Designing an antibody against bacterial methylmalonyl-CoA epimerase

A phenylalanine sits on a strand of bacterial methylmalonyl-CoA epimerase, its ring beside the hydrophobic side chains of a neighbouring helix. This patch and its polar rim are the target for an antibody Fv, which we follow through a series of variants, each built on the best design so far. All the structures and binding effects here are predicted by computer, and none has been measured in a laboratory.

The target sequence is: MTGLSHIGIATTDIEEAAKTWLLLGFQFVHTTEVPDQKVKVAKLRYGGLIVELLEPTSDDSPIKGFLDKKGPGIHHLAIEVDDMEHKIDEFLNSGIKMIDKKPRIGAAGKPIAFIHPSSTGGVLVELEQD

The starting antibody is: VH: QVQLVQSGAEVKKPGSSVKVSCKASGDLSKFLMISWVRQAPGQGLEWMGGIIRLIDKPNYAPKFQDTVTITADKSTNTVYMEMRSLRSEDTAVYYCASIGFYGSPAGGFGPWGQGTLVTVSS VL: QSALTQPASVSGSPGQSITISCTGTSSDVEDYEGVSWYQQHPGKAPKLMIFDVSKRSSGVSNRFSGSKSGNTASLTISGLQVEDEADYYCSSYDYDKRSFVFGGGTKLTVL

The predicted pose of the binder on its target:
Amino acid sequence: MTGLSHIGIATTDIEEAAKTWLLLGFQFVHTTEVPDQKVKVAKLRYGGLIVELLEPTSDDSPIKGFLDKKGPGIHHLAIEVDDMEHKIDEFLNSGIKMIDKKPRIGAAGKPIAFIHPSSTGGVLVELEQD
Amino acid sequence: QVQLVQSGAEVKKPGSSVKVSCKASGDLSKFLMISWVRQAPGQGLEWMGGIIRLIDKPNYAPKFQDTVTITADKSTNTVYMEMRSLRSEDTAVYYCASIGFYGSPAGGFGPWGQGTLVTVSS
Amino acid sequence: QSALTQPASVSGSPGQSITISCTGTSSDVEDYEGVSWYQQHPGKAPKLMIFDVSKRSSGVSNRFSGSKSGNTASLTISGLQVEDEADYYCSSYDYDKRSFVFGGGTKLTVL
């Protein structure tokens, strides 16, 4: 399956941020902690749309760095791909800048790779293989 | 995990009101939603409304929004469902049920309270 | 009333497989992404069997399975046993009404 996996939103406080999304009609799915990334994630769903609220669990979290520089807001989009290595090769051959030139394992155990924001008009895009 | 215990059975006259309680205990999340579902004798399940603990604002099925009030008391972890202007067809077992933290599904109700029979007769 | 349509009854013999359908009233596929199934024995509270279309609740036998095709969800019970005789309900969230809805229920008789 291909398409939008989720929208990642950085926040200083998941519980406060979640209130508006719940009032909009999103359903709470679960929270989880991702120790390697030093973040707590709340997953919310509205039909096929998934929002992940990202709260740093420590001062050295990458999400803390984002919040310090840009404040709360959209951190990244995650796009599903069928064949990660083929997609990365295709992008590199097309002149698209990649943060990750080879796949790595994301927090959920899935292959991931980030596109450099200079190639997407300033949006951090995560490729994610099912 | 989460346990739900409801108040006891009630017998009411038409035109009166009833207030049923549902006390939650265990590993409570602020994202926990407590819903009310009723079942008239020999009939199916009907969702009435619910309240998400975090936002403390109820949501109602359209059929019930003029006659039902759902409230929560955070100090006792108790949710209340009050139904006004009772009619004989409101005779039913009233369940509270939680949506889903732990193994928690989008739209899955579990656990359930034991049910509260409300009988409306003249 | 209910936006989810179930057959009023189904029956089967011990050891057989049976399937209970749950169909939405429109082509709105979103009504069925979070489909759940409940078993209810007489005088008891409902018990969550299947959630998120096909995931079994903790402690539920692998004889119970769920699936979806188009706007119809299905609960399948294989190796039917006498204790499976109960009422079965599907449920989903209606985003237009911002309400949970239940199907009308299906009485399963084990003959």
């Amino acid at each position: 399956m291909t398409g939008l996996s989720h929208i990642g939103i950085a926040t200083t406080d998941i519980e406060e941020a979640a209130k508006t999304w719940l009032l909009l009609g999103f359903q709470f799915v679960h929270t989880t902690e991702v120790p390697d990334q030093k973040v707590k994630v709340a997953k919310l769903r509205y039909g096929g749309l998934i929002v992940e609220l990202l709260e740093p669990t420590s001062d050295d979290s990458p999400i803390k760095g984002f919040l310090d520089k840009k404040g709360p807001g959209i951190h990244h989009l995650a796009i599903e791909v069928d064949d990660m290595e083929h997609k990365i090769d295709e992008f590199l051959n097309s002149g698209i800048k990649m943060i990750d030139k080879k796949p790595r394992i994301g927090a959920a155990g899935k292959p991931i790779a980030f596109i450099h924001p200079s190639s997407t008009g300033g949006v951090l895009v995560e490729l994610e293989q099912d | 995990q989460v346990q739900l215990v409801q108040s006891g059975a009630e017998v009411k006259k038409p035109g009166s009101s009833v207030k049923v309680s549902c006390k939650a205990s265990g590993d409570l999340s602020k994202f926990l939603m407590i819903s009310w579902v009723r079942q008239a004798p020999g009939q199916g399940l009907e969702w009435m409304g619910g309240i998400i603990r975090l936002i403390d604002k109820p949501n109602y099925a359209p059929k019930f929004q003029d006659t039902v009030t759902i409230t929560a008391d955070k100090s006792t972890n108790t949710v209340y469902m009050e139904m006004r202007s009772l009619r004989s067809e409101d005779t039913a077992v009233y369940y509270c049920a939680s949506i889903g933290f732990y193994g928690s599904p989008a739209g899955g109700f579990g656990p359930w309270g034991q049910g509260t029979l409300v009988t409306v007769s003249s | 009333q209910s936006a989810l349509t179930q057959p009023a009854s189904v029956s089967g013999s011990p050891g057989q497989s049976i399937t209970i359908s749950c169909t939405g009233t429109s082509s709105d596929v979103e009504d069925y992404e979070g489909v759940s199934w409940y078993q209810q024995h007489p005088g008891k509270a409902p018990k969550l069997m299947i959630f998120d279309v096909s995931k079994r609740s903790s402690g539920v036998s692998n004889r119970f399975s769920g699936s979806k095709s188009g706007n119809t969800a299905s609960l399948t019970i294989s190796g039917l046993q006498v204790e499976d005789e109960a009422d079965y309900y599907c449920s989903s969230y209606d985003y237009d009404k911002r309400s949970f809805v239940f199907g009308g229920g299906t009485k399963l008789t084990v003959l």

Numbering runs sequentially along each chain. Antibody residues are labelled heavy or light, and the rest belong to the target.

In the starting model, heavy F31 lies against that phenylalanine, F28, while heavy I52, L54 and I55 gather around L22 on the target helix. Heavy K30 forms a salt bridge with E15. The light chain covers the strands, with light Y93 and Y95 at Q27 and light D52 paired with R45.

The first variant combines heavy I55A, light Y95F and light R98W. Heavy I55 rests on K19, L22 and L23. Light Y95 hydrogen bonds to Q27 and the G47 backbone and lies against Y46 and G47, while light R98 grazes L23, L24 and G25. Together the substitutions are predicted to weaken binding sharply. The antibody can no longer be placed reliably, so the cause is uncertain, though alanine would cover much less of the helix than isoleucine.

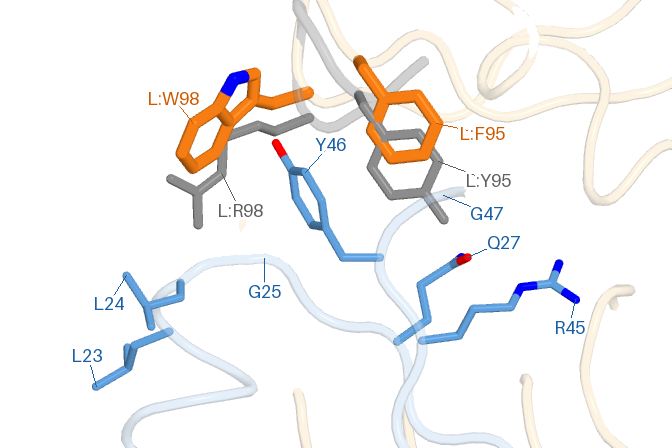
Light Y95F and R98W on the earlier design's pose near target G25, Q27 and Y46, with old side chains in gray, new ones in orange and target residues in blue. Only one of the repeated predictions is pictured each time, with dashes for its possible hydrogen bonds; the description keeps to bonds found in a majority of the models.

Next come heavy F31M and L32Y, neighbours in CDR-H1. Heavy F31 touches I14, A18, L22, F28 and T31, whereas heavy L32 has no consistent contact. The pair is predicted to strengthen binding and becomes the best design so far. The antibody shifts: heavy M31 makes no lasting contact, heavy Y32 settles on L22 and F28, and heavy F101 reaches I14, E15 and A18. Heavy I52 eases off L22, and light Y95 leaves Y46 and G47. Two rings now seem to share the surface that one covered, though neither substitution can be credited alone.

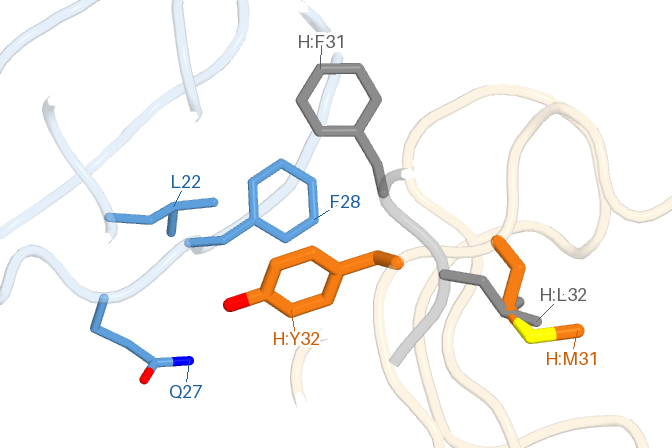
Heavy F31M and L32Y beside target L22, Q27 and F28, with the old binder laid onto the new pose.

On this new background, a variant makes heavy Y32H, heavy K57I and light Y95F. Heavy Y32 sits on L22 and F28, heavy K57 only brushes L23, and light Y95 now lies against Q27 and R45. Predicted binding is far weaker, and no dependable pose emerges. A smaller, more polar histidine may suit the hydrophobic patch poorly, but its effect cannot be separated from the others.

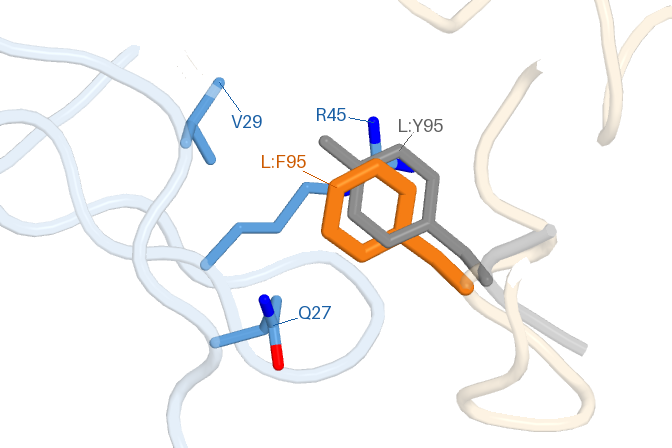
Light Y95F with target Q27, V29 and R45.

Heavy S104K, A106I and F109L change three CDR-H3 residues, none in regular contact with the target. This set is predicted to strengthen binding, and all three are carried forward. Only heavy I106 engages directly, through a hydrogen bond between its backbone and that of V29. Elsewhere heavy F101 reaches A42, heavy Y102 leaves K40 and hydrogen bonds to E15, and the backbone of light Y95 bonds to Q27. Light E33 loses a salt bridge with K43, and light D52 a hydrogen bond with H30. Isoleucine favors an extended backbone, which might help the loop pair with the target strand, although the other substitutions could also shape it.

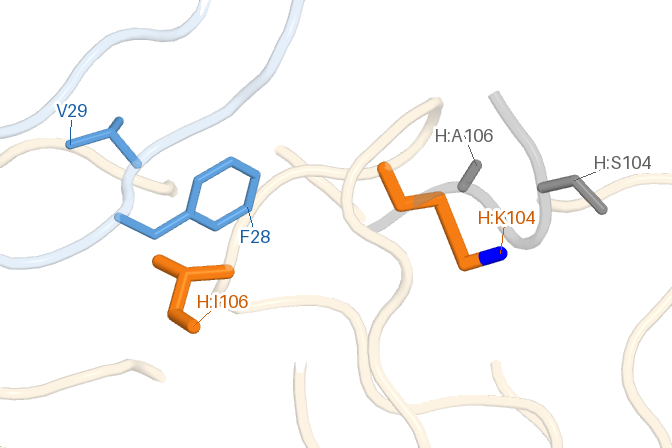
Heavy A106I and S104K with target F28 and V29, the old binder laid onto the new pose.

Heavy L54Y and Y102F follow. Heavy L54 touches L22, and heavy Y102 lies against E15 and T31 while hydrogen bonding to E15. The prediction is a large loss of binding strength. Heavy Y54 contacts E15 and L22, and heavy F102 sits on T31 and K40, away from E15. Removing the hydroxyl that bonded to the glutamate is a plausible cost, as is the added bulk at heavy 54.

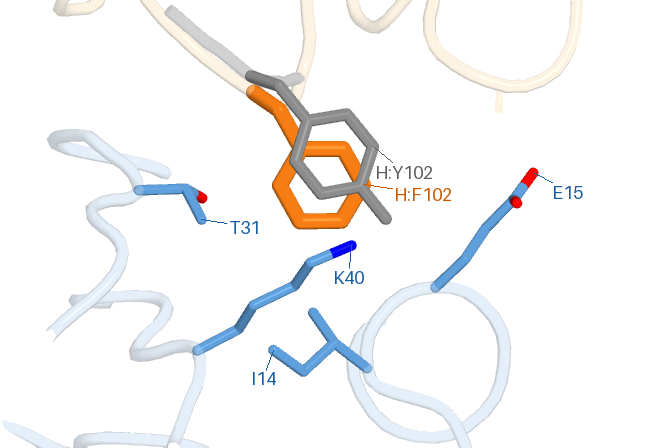
Heavy Y102F among target I14, E15, T31 and K40.

Another variant pairs light Y32T with light Y93G. Light Y32 has no stable target contact, and light Y93 hydrogen bonds to Q27. Binding is predicted to weaken greatly, with no trustworthy model of the complex. Glycine has no side chain to offer Q27, and removing two large rings may also loosen the light chain loops.

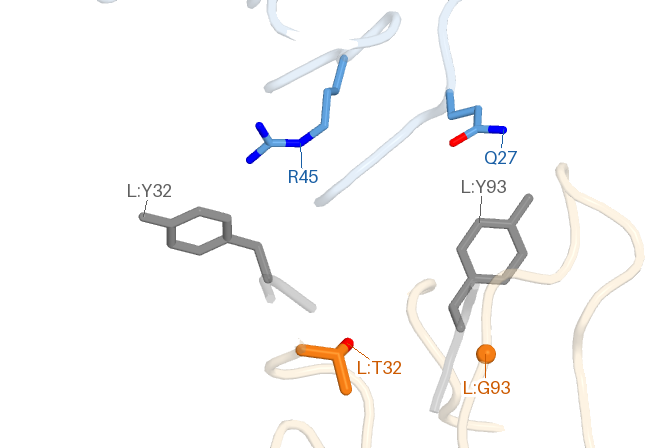
Light Y93G and Y32T with target Q27 and R45.

Heavy G100E comes with light Y95N. Heavy G100 just grazes F28, while light Y95 covers Q27, V29 and R45 and bonds to Q27 through its backbone. These substitutions are predicted to weaken binding substantially. Heavy E100 still hardly meets F28, and light N95 contacts and hydrogen bonds to Q27 but gives up V29 and R45. Heavy F101 also loses A18 and A42. The lost packing probably outweighs a new salt bridge from heavy R53 to E15.

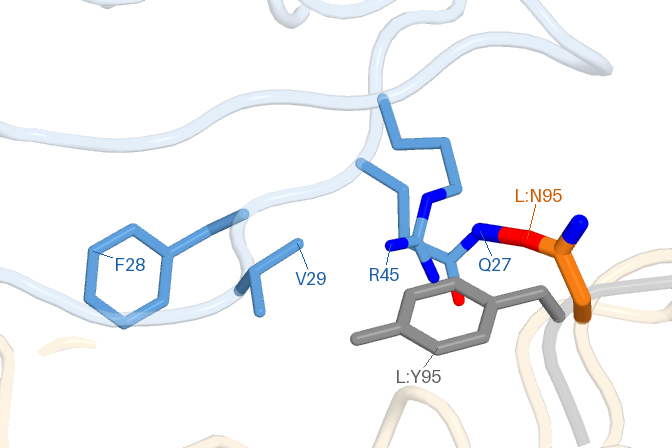
Light Y95N beside target Q27, F28, V29 and R45.

Light Y32L is then tried alone, at a position with no persistent hold on the target. The modelled binding is much weaker. The leucine makes no steady contact either, and the only other change is that heavy Y102 reaches K40. The contacts do not explain this result, though the tyrosine may support the antibody's own loops.

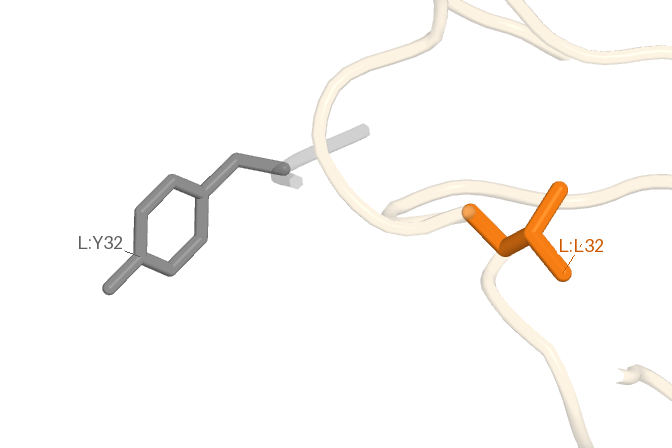
Light Y32L, with the old binder laid onto the new pose and no target residue close enough to draw.

The next variant carries heavy I52P, Y102A and I106V. Heavy I52 skims L22, heavy Y102 holds E15 and touches T31, and heavy I106 pairs its backbone with V29. The combination is predicted to weaken binding severely, and its pose is uncertain. Alanine removes both ring and hydroxyl, and proline could distort CDR-H2, so there is more than one likely cause.

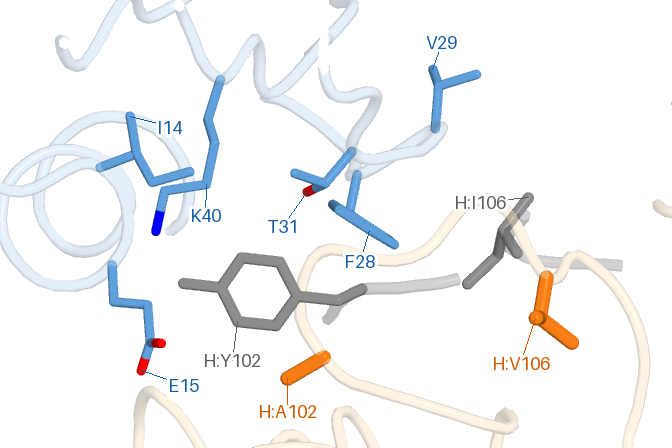
Heavy Y102A and I106V on the earlier design's pose, near target E15, F28, V29 and T31.

Heavy G103S and I106P both fall in CDR-H3, where the glycine lightly touches T31 and the isoleucine bonds to the V29 backbone. Predicted binding drops steeply. Heavy S103 remains at the edge of T31, heavy P106 rests on F28, and heavy F101 loses A18 and A42. Proline has no amide hydrogen and constrains the chain, which could explain why the bond to V29 disappears.

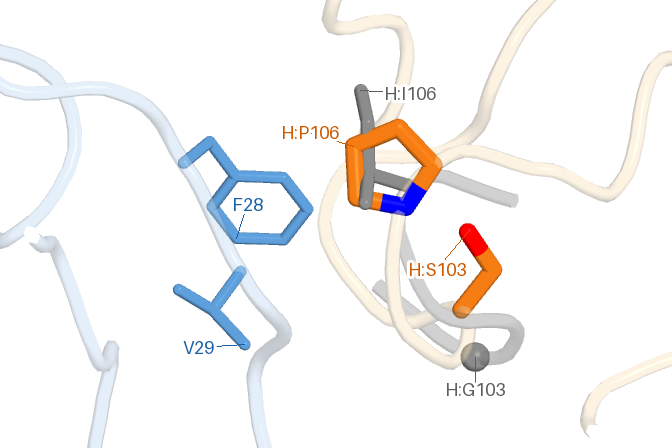
Heavy I106P and G103S with target F28 and V29.

Heavy Y102H and light Y95I replace two tyrosines, the first at E15 and T31 and the second across Q27, V29 and R45. The variant is expected to bind far more weakly. Heavy H102 has no consistent contact, and light I95 keeps only V29. The bonds from heavy I106 to V29 and light R98 to G25 also go, although light D96 gains a salt bridge with R45. The smaller side chains appear unable to span the same surfaces.

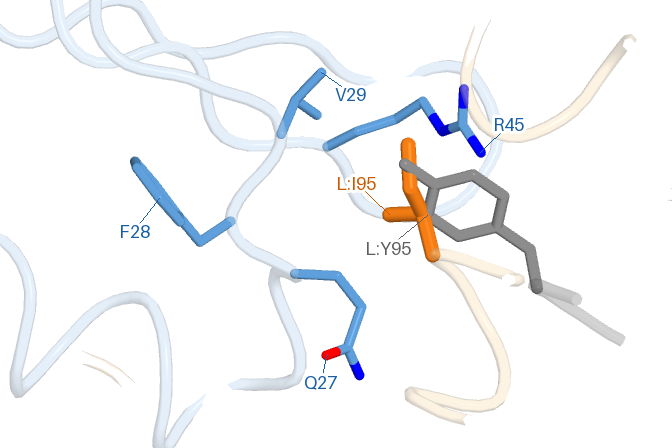
Light Y95I near target Q27, V29 and R45, with the old binder laid onto the new pose.

Heavy Y102W, heavy P105Y and light Y93H are tested together. Heavy Y102 bonds to E15, heavy P105 brushes V29 and H30, and light Y93 bonds to Q27. They are predicted to weaken binding by a wide margin. Yet heavy W102 keeps the E15 bond and adds I14 and K40, light H93 keeps the Q27 bond, and light D31 pairs with R45. Heavy Y105 finds no regular partner, however, and heavy I106 loses its bond to V29. The proline may have been holding the loop in shape for that pairing.

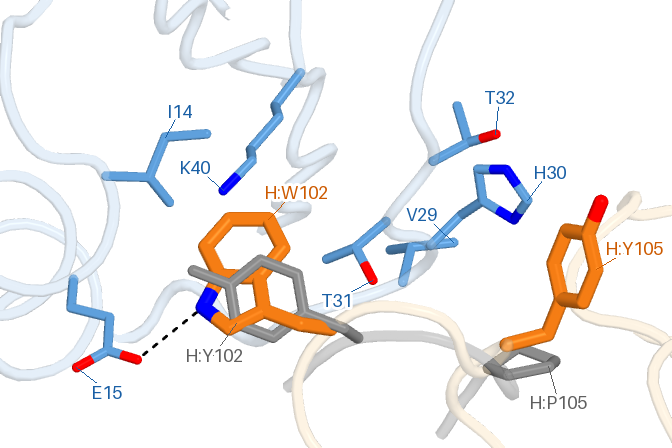
Heavy Y102W and P105Y with target I14, E15, V29, H30, T31 and K40.

Heavy F101I is a single substitution of a ring that touches I14, E15, A18, F28 and A42, on a residue whose backbone bonds to T31. It is predicted to weaken binding greatly. Isoleucine retains F28 and a backbone bond with T31 but loses the rest, and heavy Y102 lets go of E15. Being hydrophobic seems insufficient here: bridging helix and strands probably takes the ring's length and flat face.

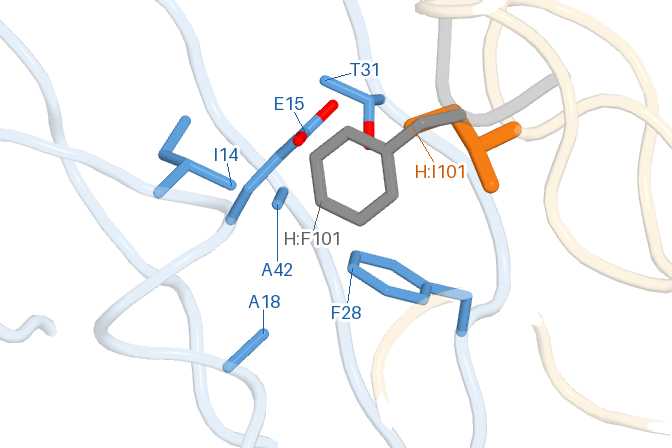
Heavy F101I among target I14, E15, A18, F28, T31 and A42.

Heavy F101K changes the same ring, alongside heavy I52Y at the fringe of L22. Computed binding is far weaker, with no reliable placement of the antibody. Burying a charge in this mostly hydrophobic spot is likely to be costly, and the larger residue at heavy 52 may add to the problem.

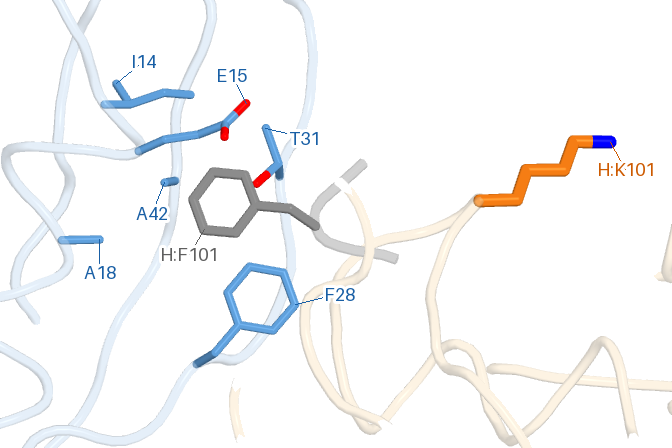
Heavy F101K on the earlier design's pose, near target I14, E15, A18, F28 and A42.

Heavy I55M and light Y95L alter the isoleucine on K19, L22 and L23 and the tyrosine on Q27, V29 and R45. A large weakening is predicted, and the complex is too uncertain to read contacts from. Both replacements are hydrophobic, so shape may be the issue, as methionine is more flexible than isoleucine and leucine lacks a flat ring.

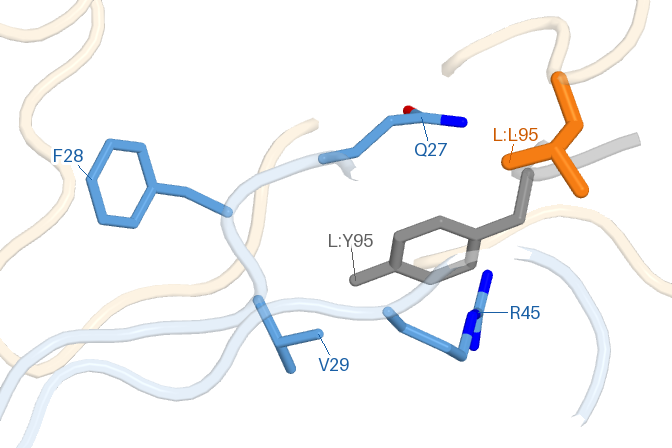
Light Y95L beside target Q27, F28, V29 and R45.

Heavy L54N and light Y93N put asparagine in place of the leucine against L22 and the tyrosine bonded to Q27. The two are predicted to weaken binding sharply, leaving no credible pose. Asparagine is probably too polar a partner for L22, and it may be too short to reach Q27.

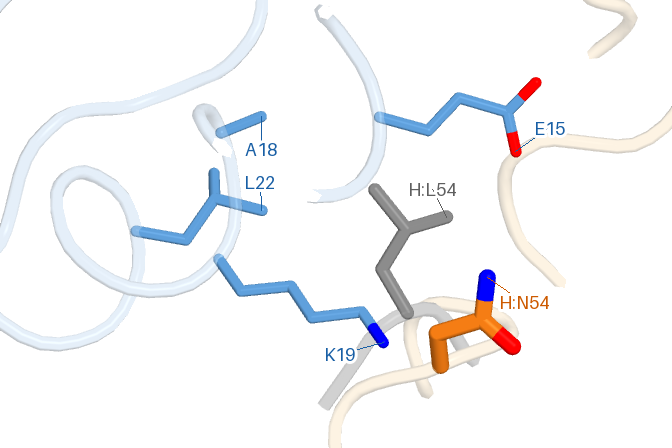
Heavy L54N on the earlier design's pose, with target E15, A18, K19 and L22.

Light Y95F now appears by itself, removing the hydroxyl from the ring that covers Q27, V29 and R45. It is predicted to strengthen binding and is kept. Light F95 preserves that packing and the backbone bond to Q27, while heavy K30 gains a salt bridge with E15. The hydroxyl seems dispensable in this pose, though the unchanged local contacts do not explain the gain. The same substitution appeared in two earlier variants with much weaker predicted binding, which suggests that its companions or the earlier backgrounds were responsible there.

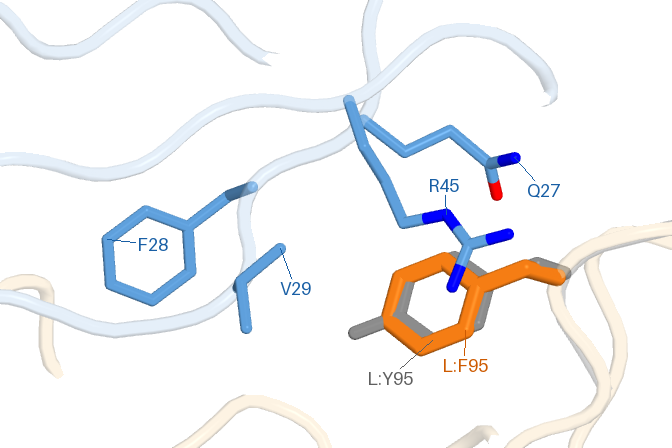
Light Y95F beside target Q27, F28, V29 and R45.

This is the best design overall, predicted to bind far more strongly than the start and with a confidently modelled interface. It carries heavy F31M, L32Y, S104K, A106I and F109L, plus light Y95F.

Its sequence is: VH: QVQLVQSGAEVKKPGSSVKVSCKASGDLSKMYMISWVRQAPGQGLEWMGGIIRLIDKPNYAPKFQDTVTITADKSTNTVYMEMRSLRSEDTAVYYCASIGFYGKPIGGLGPWGQGTLVTVSS VL: QSALTQPASVSGSPGQSITISCTGTSSDVEDYEGVSWYQQHPGKAPKLMIFDVSKRSSGVSNRFSGSKSGNTASLTISGLQVEDEADYYCSSYDFDKRSFVFGGGTKLTVL

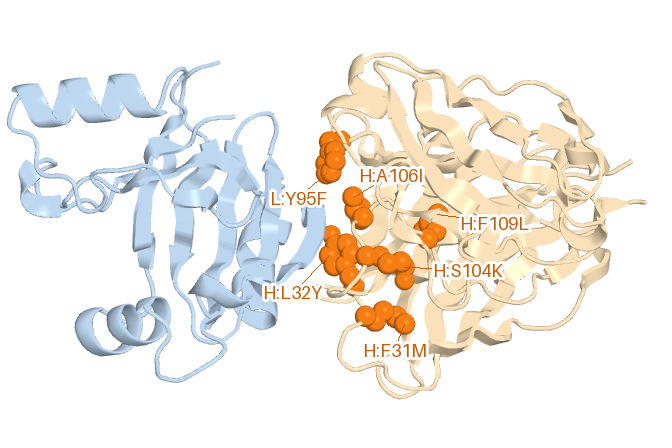
The whole final complex, with the target in pale blue, the binder in pale orange and side chains that differ from the start as orange spheres.

Against this target, the predictions favor aromatic rings over the hydrophobic patch. The clearest case is phenylalanine at heavy 101, spanning I14, A18, F28 and A42. Tyrosine at heavy 32 covers L22 and F28, with leucine at heavy 54 and isoleucine at heavy 55 along the helix. Across Q27, V29 and R45, light 95 does best as phenylalanine.

At the rim, the models favor tyrosines at heavy 102 and light 93 that hydrogen bond to E15 and Q27, and a CDR-H3 shape that lets heavy I106 pair with the V29 backbone. These preferences, like those at heavy 32, 54 and 55, come from combined substitutions and are less certain. Heavy K30 and light D31 add salt bridges to E15 and R45, and light R98 bonds to the G25 backbone.

The predictions argue against shrinking the interface rings of the final design, putting polar or charged residues on the hydrophobic patch, and replacing the proline at heavy 105 or adding one at heavy 106. They also favor keeping light Y32, despite its lack of direct contact. A new salt bridge does not appear to make up for lost packing or the lost backbone bond to V29.